# Side-chain chemistry at a nanobody interface with an ArsR family regulator

A loop methionine, enclosed by both framework and CDR3 side chains of a nanobody, was the most distinctive residue of the site examined here. The target was an ArsR family transcriptional regulator from Aurantimonas, possibly a single domain of it. No binding measurements entered this work, and every structure and outcome was computed.

Target sequence: MSDNPDLRNLGLTPTRIFLMHRLNEGPEEDCVGLEMNEMTGRELHTADYLTGAKLAEVVPGWRMTFWYRLTPRGREMMQVLSALGL

Starting nanobody: QVQLQESGGGLVQAGGSLRLSCAASGRISIIFIMGWYRQAPGKEREFVATINLNGVTLYADSVKGRFTISRDNAKNTVYLQMNSLKPEDTAVYYCAAIARLEGDDMDTNDYKAYWGQGTQVTVSS

Modelled complex:
Amino acid sequence: MSDNPDLRNLGLTPTRIFLMHRLNEGPEEDCVGLEMNEMTGRELHTADYLTGAKLAEVVPGWRMTFWYRLTPRGREMMQVLSALGL
Amino acid sequence: QVQLQESGGGLVQAGGSLRLSCAASGRISIIFIMGWYRQAPGKEREFVATINLNGVTLYADSVKGRFTISRDNAKNTVYLQMNSLKPEDTAVYYCAAIARLEGDDMDTNDYKAYWGQGTQVTVSS
């Protein structure tokens, strides 16, 4: 965290990084992410931050369902995080 | 509980504009998503637009560029500015919110979807 100004500039705290990993570990095919009802309210608050940072996006599903998934920028950031052992 | 009160519907000629408003009231802790759905006679309710807690918007393809959603978190109110209206926009427009009530545990998924009663929008040719 402290060694990477890009992480600090994006506000990537340990909690936010952990959620990015959760979003990257969704169903077998990439781009699916997590359905909103699989996340706690605290996780949703964190996920909404990631959408504002353009690292995640919300995709509408069936009826009143929503999915959170990483954007291409978010997946690029996962590569950086992996290289740093985060 | 949460109550959603829509306003701003009515009759307008094609090419015209309307602005819908929806205020949420009740013992609300947080509103994660507010938005609009619509239902034309004989059709299923369809997604129009949503805005999340951080102000990120999402639109149905059929309304992109013509409709703008915004929210005022201090008033728990969402707005839909509808420009360049077409007859196919005729529908009952429903406000929707996904919210957590005061006293609920933030470390659960115990939040719910709430719907308004709807407001009629009629676009004449």

Residues were numbered sequentially along each chain, without an antibody numbering scheme. The methionine, target Met64, lay against binder Tyr37, Ala96, Ile98, Ala113 and Trp115. CDR3 also formed hydrogen bonds to the target backbone between Met36 and Arg42, CDR1 touched target Met36, Gly41, Leu44 and Phe66, and CDR2 met the helix bearing target Asp48 and Thr51.

## 1. Phe32Leu + Ala113Met

The variant Phe32Leu + Ala113Met was expected to be a weaker binder than the starting design. Binder Phe32 had rested against target Met36, Gly41 and Leu44, and binder Ala113 against target Met64. The variant could not be placed reliably, so loss of the ring and crowding of the methionine both remained possible causes.

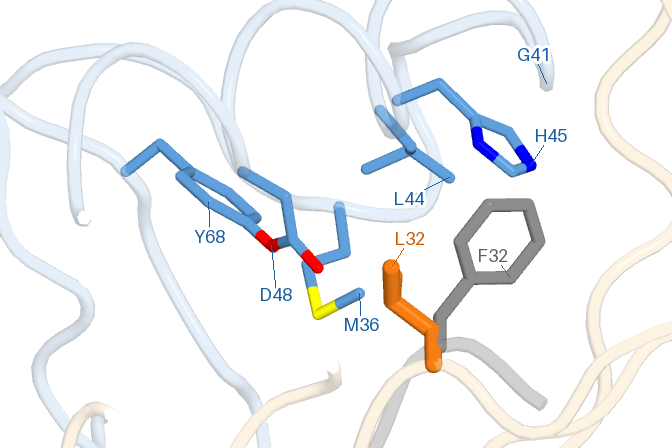
Phe32Leu beside target Met36, Gly41 and Leu44, with the old side chain in gray, the new one in orange and target residues in blue. Only one of the repeated predictions is pictured each time, with dashes for its possible hydrogen bonds; the text goes by what most predictions agree on, which may be fewer bonds.

## 2. Asn52His

With Asn52His, the nanobody was expected to be a far weaker binder than the start. In CDR2, Asn52 had hydrogen-bonded to target Asp48 and Thr51. The bulkier imidazole may have been unable to reproduce the amide's geometry, although no dependable structure was available to confirm this.

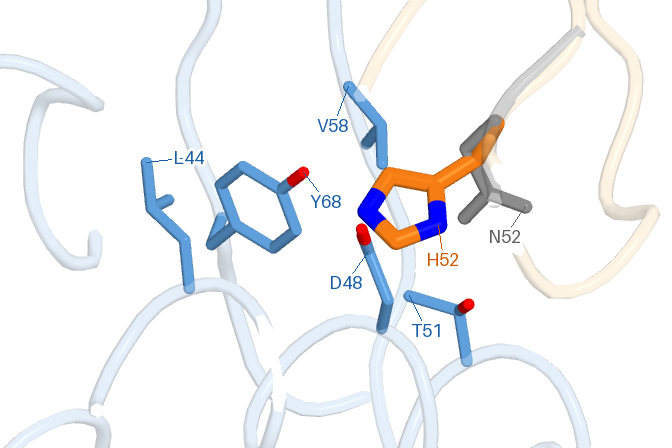
Asn52His, laid onto the earlier design's pose, near target Asp48, Thr51 and Val58.

## 3. Phe32Arg + Asn52His

Phe32Arg + Asn52His was expected to give a weaker binder than the start. The pair put a charge where binder Phe32 had covered target Met36 and Leu44, and again removed the amide facing target Asp48 and Thr51. Its binding mode was uncertain, leaving unexplained why the penalty was smaller than for Asn52His alone.

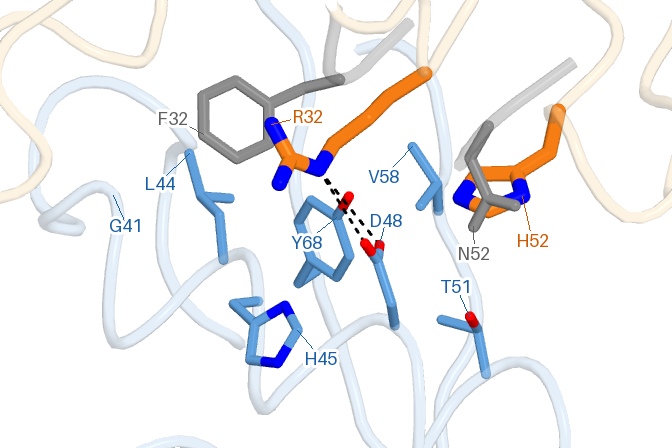
Phe32Arg + Asn52His with target Gly41, Leu44, Asp48 and Thr51.

## 4. Asn52Tyr + Asn54Asp

A far weaker binder than the start was expected from Asn52Tyr + Asn54Asp. Both binder asparagines had touched target Asp48. A new carboxylate could have repelled that aspartate, and tyrosine could have disrupted the hydrogen bonds at binder position 52, but no trustworthy pose emerged and the effects were not separated.

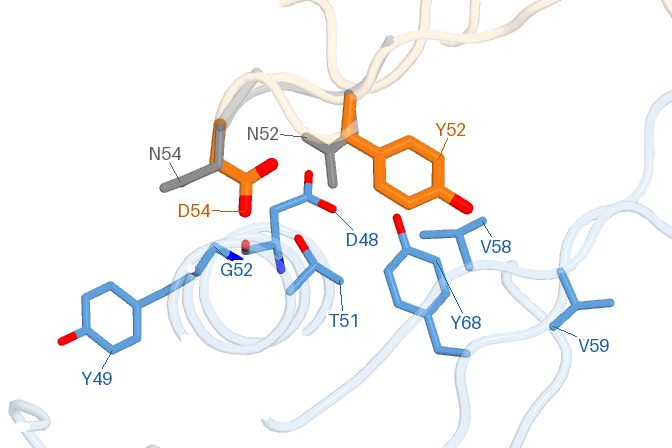
Asn52Tyr + Asn54Asp, superimposed on the earlier design's pose, beside target Asp48, Thr51 and Val58.

## 5. Val56Gly + Leu58Met

The Val56Gly + Leu58Met variant was expected to be a weaker binder than the start. Binder Val56 had leaned on target Thr51, and binder Leu58 on target Pro60. Glycine removes a side chain and methionine is more flexible than leucine, so either might have loosened this packing; the new contacts could not be established.

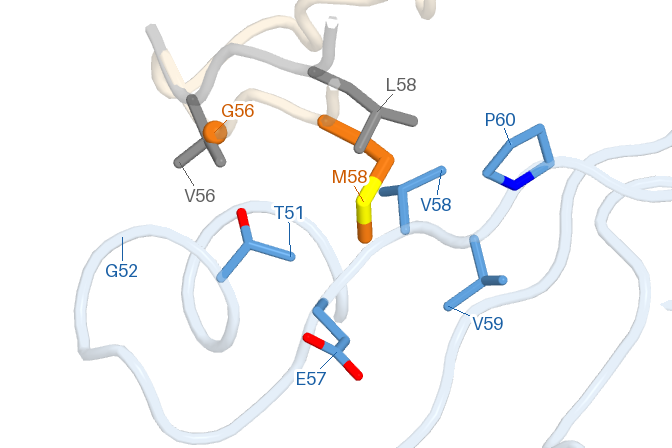
Val56Gly + Leu58Met opposite target Thr51, Val58 and Pro60.

## 6. Asn52Phe

Asn52Phe was expected to bind about as well as the start, and was not carried forward. The ring gave up the hydrogen bonds to target Asp48 and Thr51 and settled against target Val58 and Phe66. Binder Asn54 meanwhile gained hydrogen bonds to target Thr51 and the Asp48 backbone, while binder Phe32 lost contact with target Met36. The gains apparently offset the losses, so bulk alone could not explain the histidine and tyrosine variants.

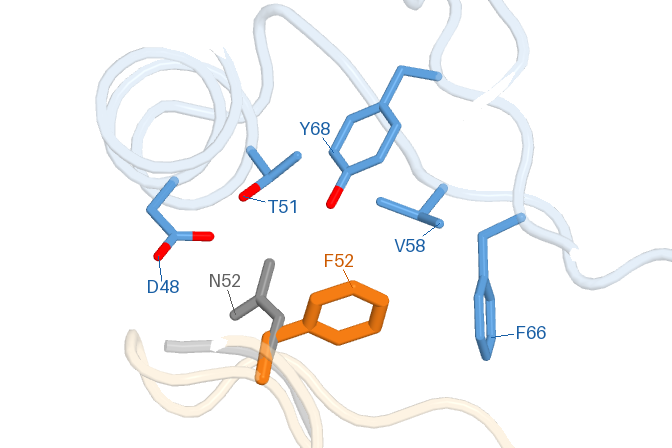
Asn52Phe among target Asp48, Thr51, Val58 and Phe66.

## 7. Phe32Lys

On its own, Phe32Lys was expected to make the starting nanobody a weaker binder. No reliable arrangement of the complex was obtained. The largely nonpolar surface of target Met36, Gly41 and Leu44 probably suited a flat ring better than a flexible, charged chain, consistent with the variants carrying leucine or arginine here.

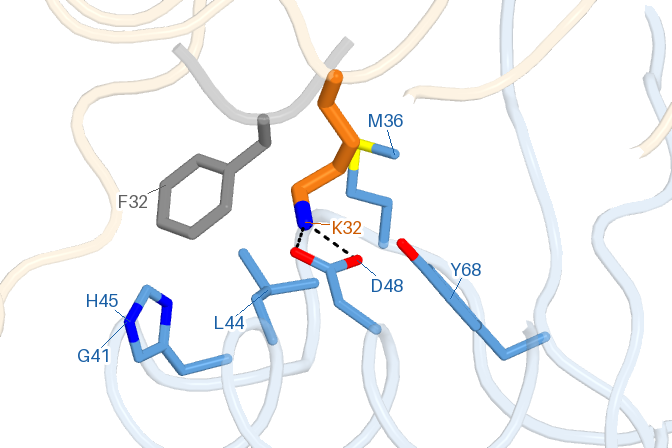
Phe32Lys facing target Met36, Gly41 and Leu44.

## 8. Leu53Gln + Tyr111Leu

Relative to the start, Leu53Gln + Tyr111Leu was expected to be a weaker binder. Binder Leu53 had lain against target His45 and Asp48. Binder Tyr111 had combined packing against target Met36 and Leu44 with hydrogen bonds to the backbone of target Met36 and Met39. A leucine side chain cannot form such bonds, but with paired mutations and an unresolved pose, this remained only a plausible cause.

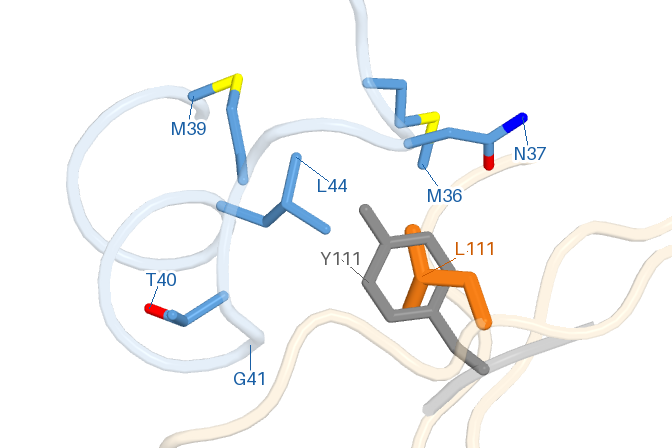
Tyr111Leu next to target Met36, Met39 and Leu44.

## 9. Phe32Tyr

The Phe32Tyr variant was expected to be a stronger binder than the start and became the best design so far. Tyrosine touched the same target residues as phenylalanine, namely Met36, Gly41 and Leu44. The aromatic packing was thus preserved, but the contacts did not reveal what the hydroxyl added.

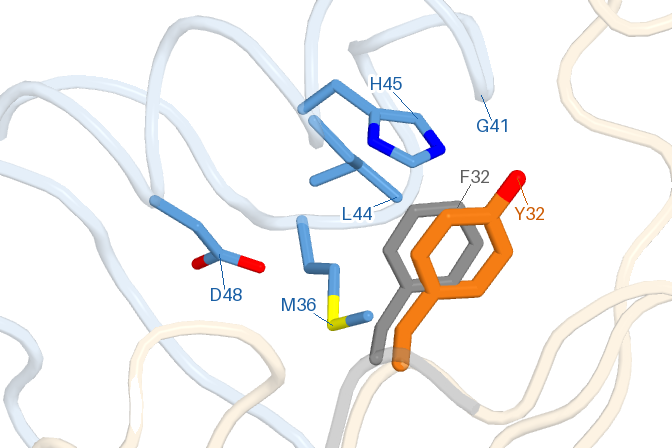
Phe32Tyr with target Met36, Gly41, Leu44 and His45.

## 10. Asn109Pro

Asn109Pro was expected to yield a weaker binder than the best design so far, which now carried Tyr32. Binder Asn109 had hydrogen-bonded to the backbone of target Asn37, whereas proline only grazed target Asn37, Met39 and Thr40. Binder Leu53 also parted from target His45. Proline's lack of a hydrogen-bond donor, or its restraint of the CDR3 backbone, may have been responsible.

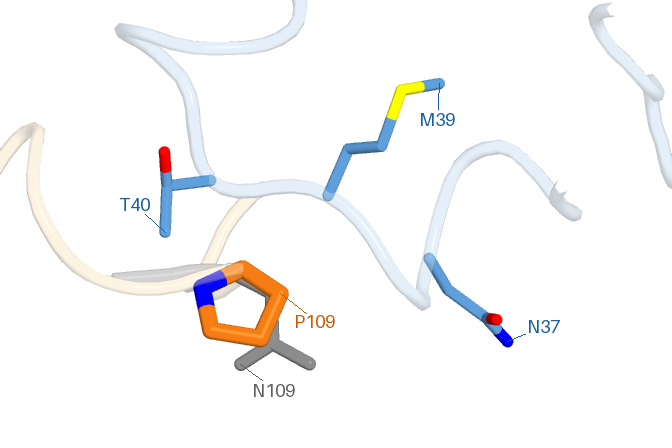
Asn109Pro near target Asn37, Met39 and Thr40.

## 11. Asn54Ser

Asn54Ser left the expected binding strength essentially unchanged, and the best design so far stayed as it was. The asparagine had rested against target Asp48, and the shorter serine hydrogen-bonded to that residue's backbone instead. The exchange appeared to be roughly even.

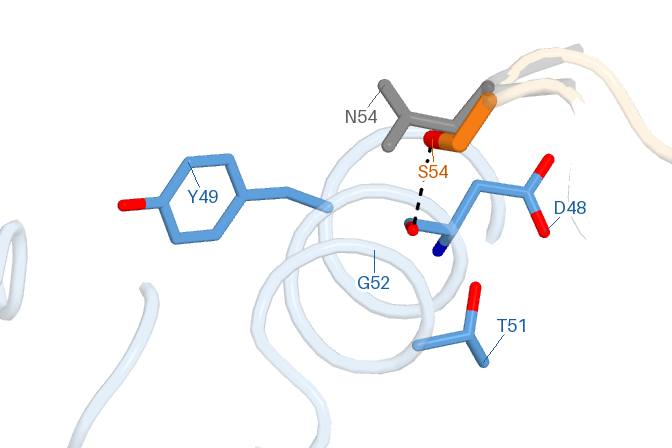
Asn54Ser alongside target Asp48, Tyr49, Thr51 and Gly52.

## 12. Tyr32Ala + Ile98Tyr

Tyr32Ala + Ile98Tyr was expected to be a far weaker binder than the best design so far. Alanine removed the ring covering target Met36, Gly41 and Leu44, while tyrosine added bulk where binder Ile98 had fitted among target Met36, Met64 and Phe66. A gap, crowding or both could have followed, but the complex was too uncertain to tell.

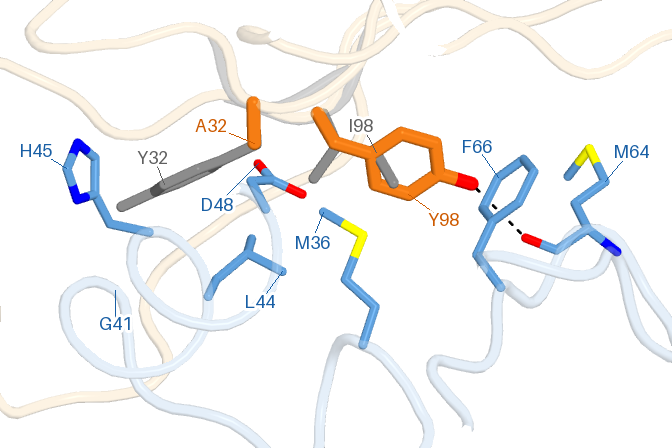
Tyr32Ala + Ile98Tyr with target Met36, Gly41, Leu44, Met64 and Phe66.

## 13. Ile98Leu + Met106Tyr

With Ile98Leu + Met106Tyr, a weaker binder than the best design so far was expected. Binder Leu98 retained target Met36 but no longer reached Met64 or Phe66. Binder Tyr106 kept the backbone hydrogen bonds to target Gly41 and Arg42 and added a hydrogen bond to target His45.

Elsewhere, binder Tyr32 lost target Met36 and Gly41, and binder Leu53 lost target His45. Binder Ile33 and Ala113 gained contact with target Met64, and binder Asn54 bonded to the backbone of target Asp48. The lost packing seemed to outweigh these additions, though this variant alone could not assign the cost to either mutation.

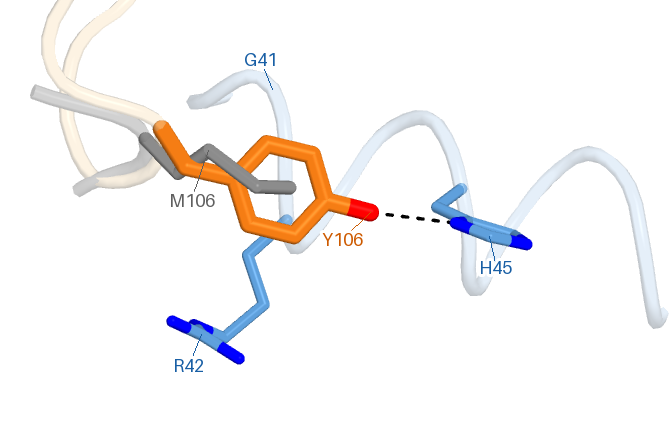
Met106Tyr beside target Gly41, Arg42 and His45.

## 14. Met106Ile + Asn109Lys

Met106Ile + Asn109Lys was expected to be a stronger binder, and both mutations joined Tyr32 in the best design so far. Binder Ile106 lost contact with target His45 but preserved the hydrogen bonds to target Gly41 and Arg42, which involved only backbone atoms. Binder Lys109 exchanged the bond to the backbone of target Asn37 for packing along target Glu38, Met39 and Thr40. A long, positive side chain near a glutamate may have helped, but no salt bridge was modelled and neither mutation was tested alone.

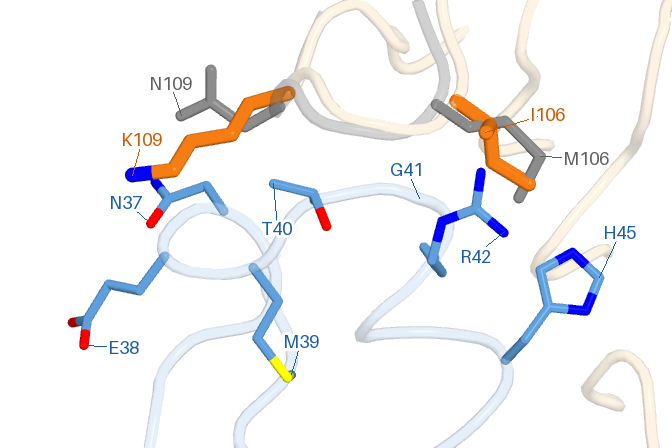
Met106Ile + Asn109Lys along target Asn37 to Arg42 and His45.

## 15. Ile98Leu

Introduced singly, Ile98Leu was expected to produce a far weaker binder than the best design so far. Leucine again kept target Met36 and lost Met64 and Phe66. Binder Tyr37 lost a hydrogen bond to the backbone of target Met64, and binder Tyr32 and Leu53 separated from target Met36 and His45, respectively.

A new bond from binder Tyr32 to the backbone of target Gly41, and packing of binder Tyr111 against target Thr40 and Gly41, did not compensate. Since leucine and isoleucine are isomers, the result suggested that this hydrophobic cluster was sensitive to where the side chain branched.

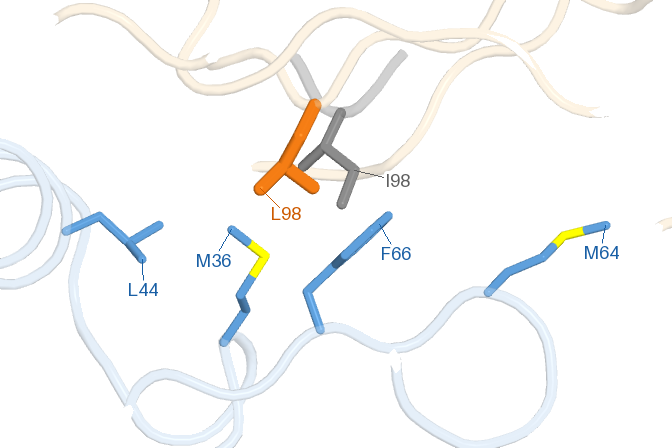
Ile98Leu among target Met36, Leu44, Met64 and Phe66.

## 16. Tyr32Phe

The reversion Tyr32Phe was expected to be a weaker binder than the best design so far, so tyrosine was retained. The ring still met target Met36, Gly41 and Leu44, but binder Tyr37 lost its bond to the backbone of target Met64, and binder Leu53 lost target His45. Tyrosine was thus preferred in two backgrounds, perhaps through a subtle effect on how the nanobody was seated.

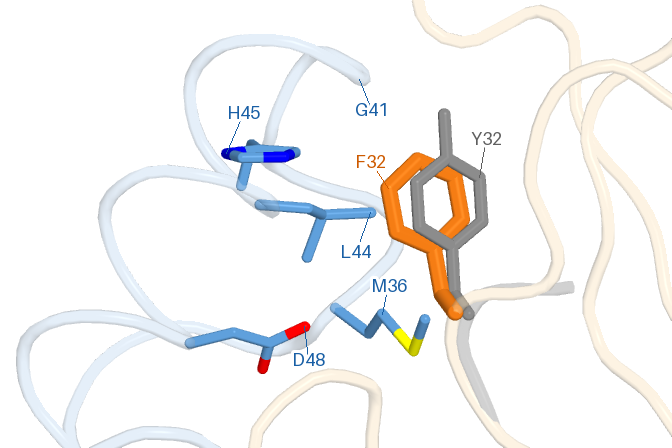
Tyr32Phe opposite target Met36, Gly41, Leu44 and His45.

## 17. Asn54Ser + Arg100Met

Asn54Ser + Arg100Met was expected to give a stronger binder than the best design so far, and both mutations were kept. Binder Ser54 again replaced packing against target Asp48 with a bond to its backbone, while binder Met100, like the arginine, only skirted target Gly41. Binder Tyr32 left target Met36, bonded to the Gly41 backbone and reached His45. Binder Ile33 exchanged target Met36 for Met64, and binder Leu53 lost target Asp48.

Asn54Ser had been neutral earlier, which hinted at an indirect role for Arg100Met. The background had since changed, however, so the gain could be credited only to the pair.

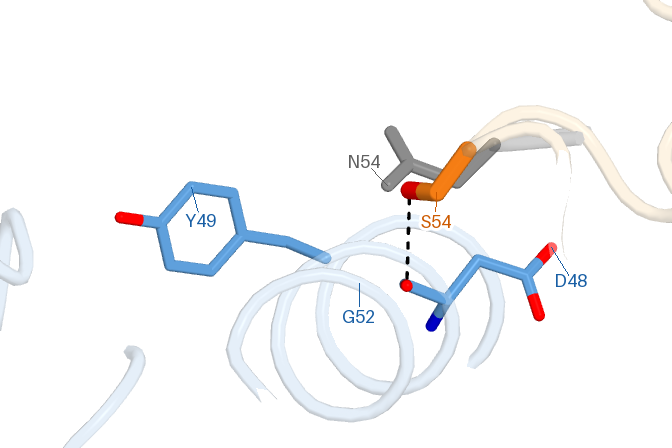
Asn54Ser near target Asp48, Tyr49 and Gly52.

## The resulting design and the preferences of the site

The best design overall was variant 17, which differed from the start by Phe32Tyr + Asn54Ser + Arg100Met + Met106Ile + Asn109Lys. It was expected to be a far stronger binder than the starting nanobody, and its interface was predicted with moderate confidence.

Final nanobody: QVQLQESGGGLVQAGGSLRLSCAASGRISIIYIMGWYRQAPGKEREFVATINLSGVTLYADSVKGRFTISRDNAKNTVYLQMNSLKPEDTAVYYCAAIAMLEGDDIDTKDYKAYWGQGTQVTVSS

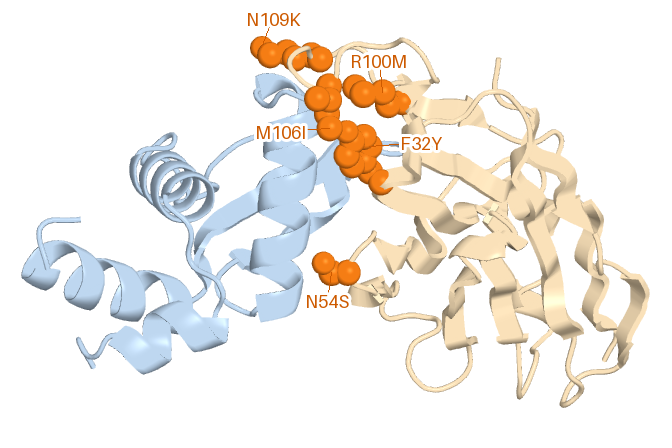
The whole final complex, with the target in pale blue, the binder in pale orange and the side chains that differ from the start as orange spheres.

The predictions favored closely fitted side chains over the target's nonpolar surface. Binder position 98 called for isoleucine, against target Met36 and Met64, with framework Tyr37 and Trp115 also enclosing the latter. Binder position 32 called for an aromatic ring over target Gly41 and Leu44, with tyrosine preferred to phenylalanine.

Around this core, the favored designs kept polar anchors. Binder Asn52 bonded to target Asp48 and Thr51, although phenylalanine was tolerated through different contacts, and either serine or asparagine served at binder position 54. Binder residues 106, 108 and Tyr111 held the target backbone, and binder Asp107, which was never varied, formed a salt bridge with target Arg42. Binder Ile106 with Lys109, and Ser54 with Met100, were favored as pairs.

The predictions argued most directly against binder Leu98, His52, Lys32 and Pro109. With less certainty, because the mutations came in combinations, they also disfavored an acid beside target Asp48, a large ring at binder position 98, and replacement of binder Leu53, Val56, Leu58 or Tyr111.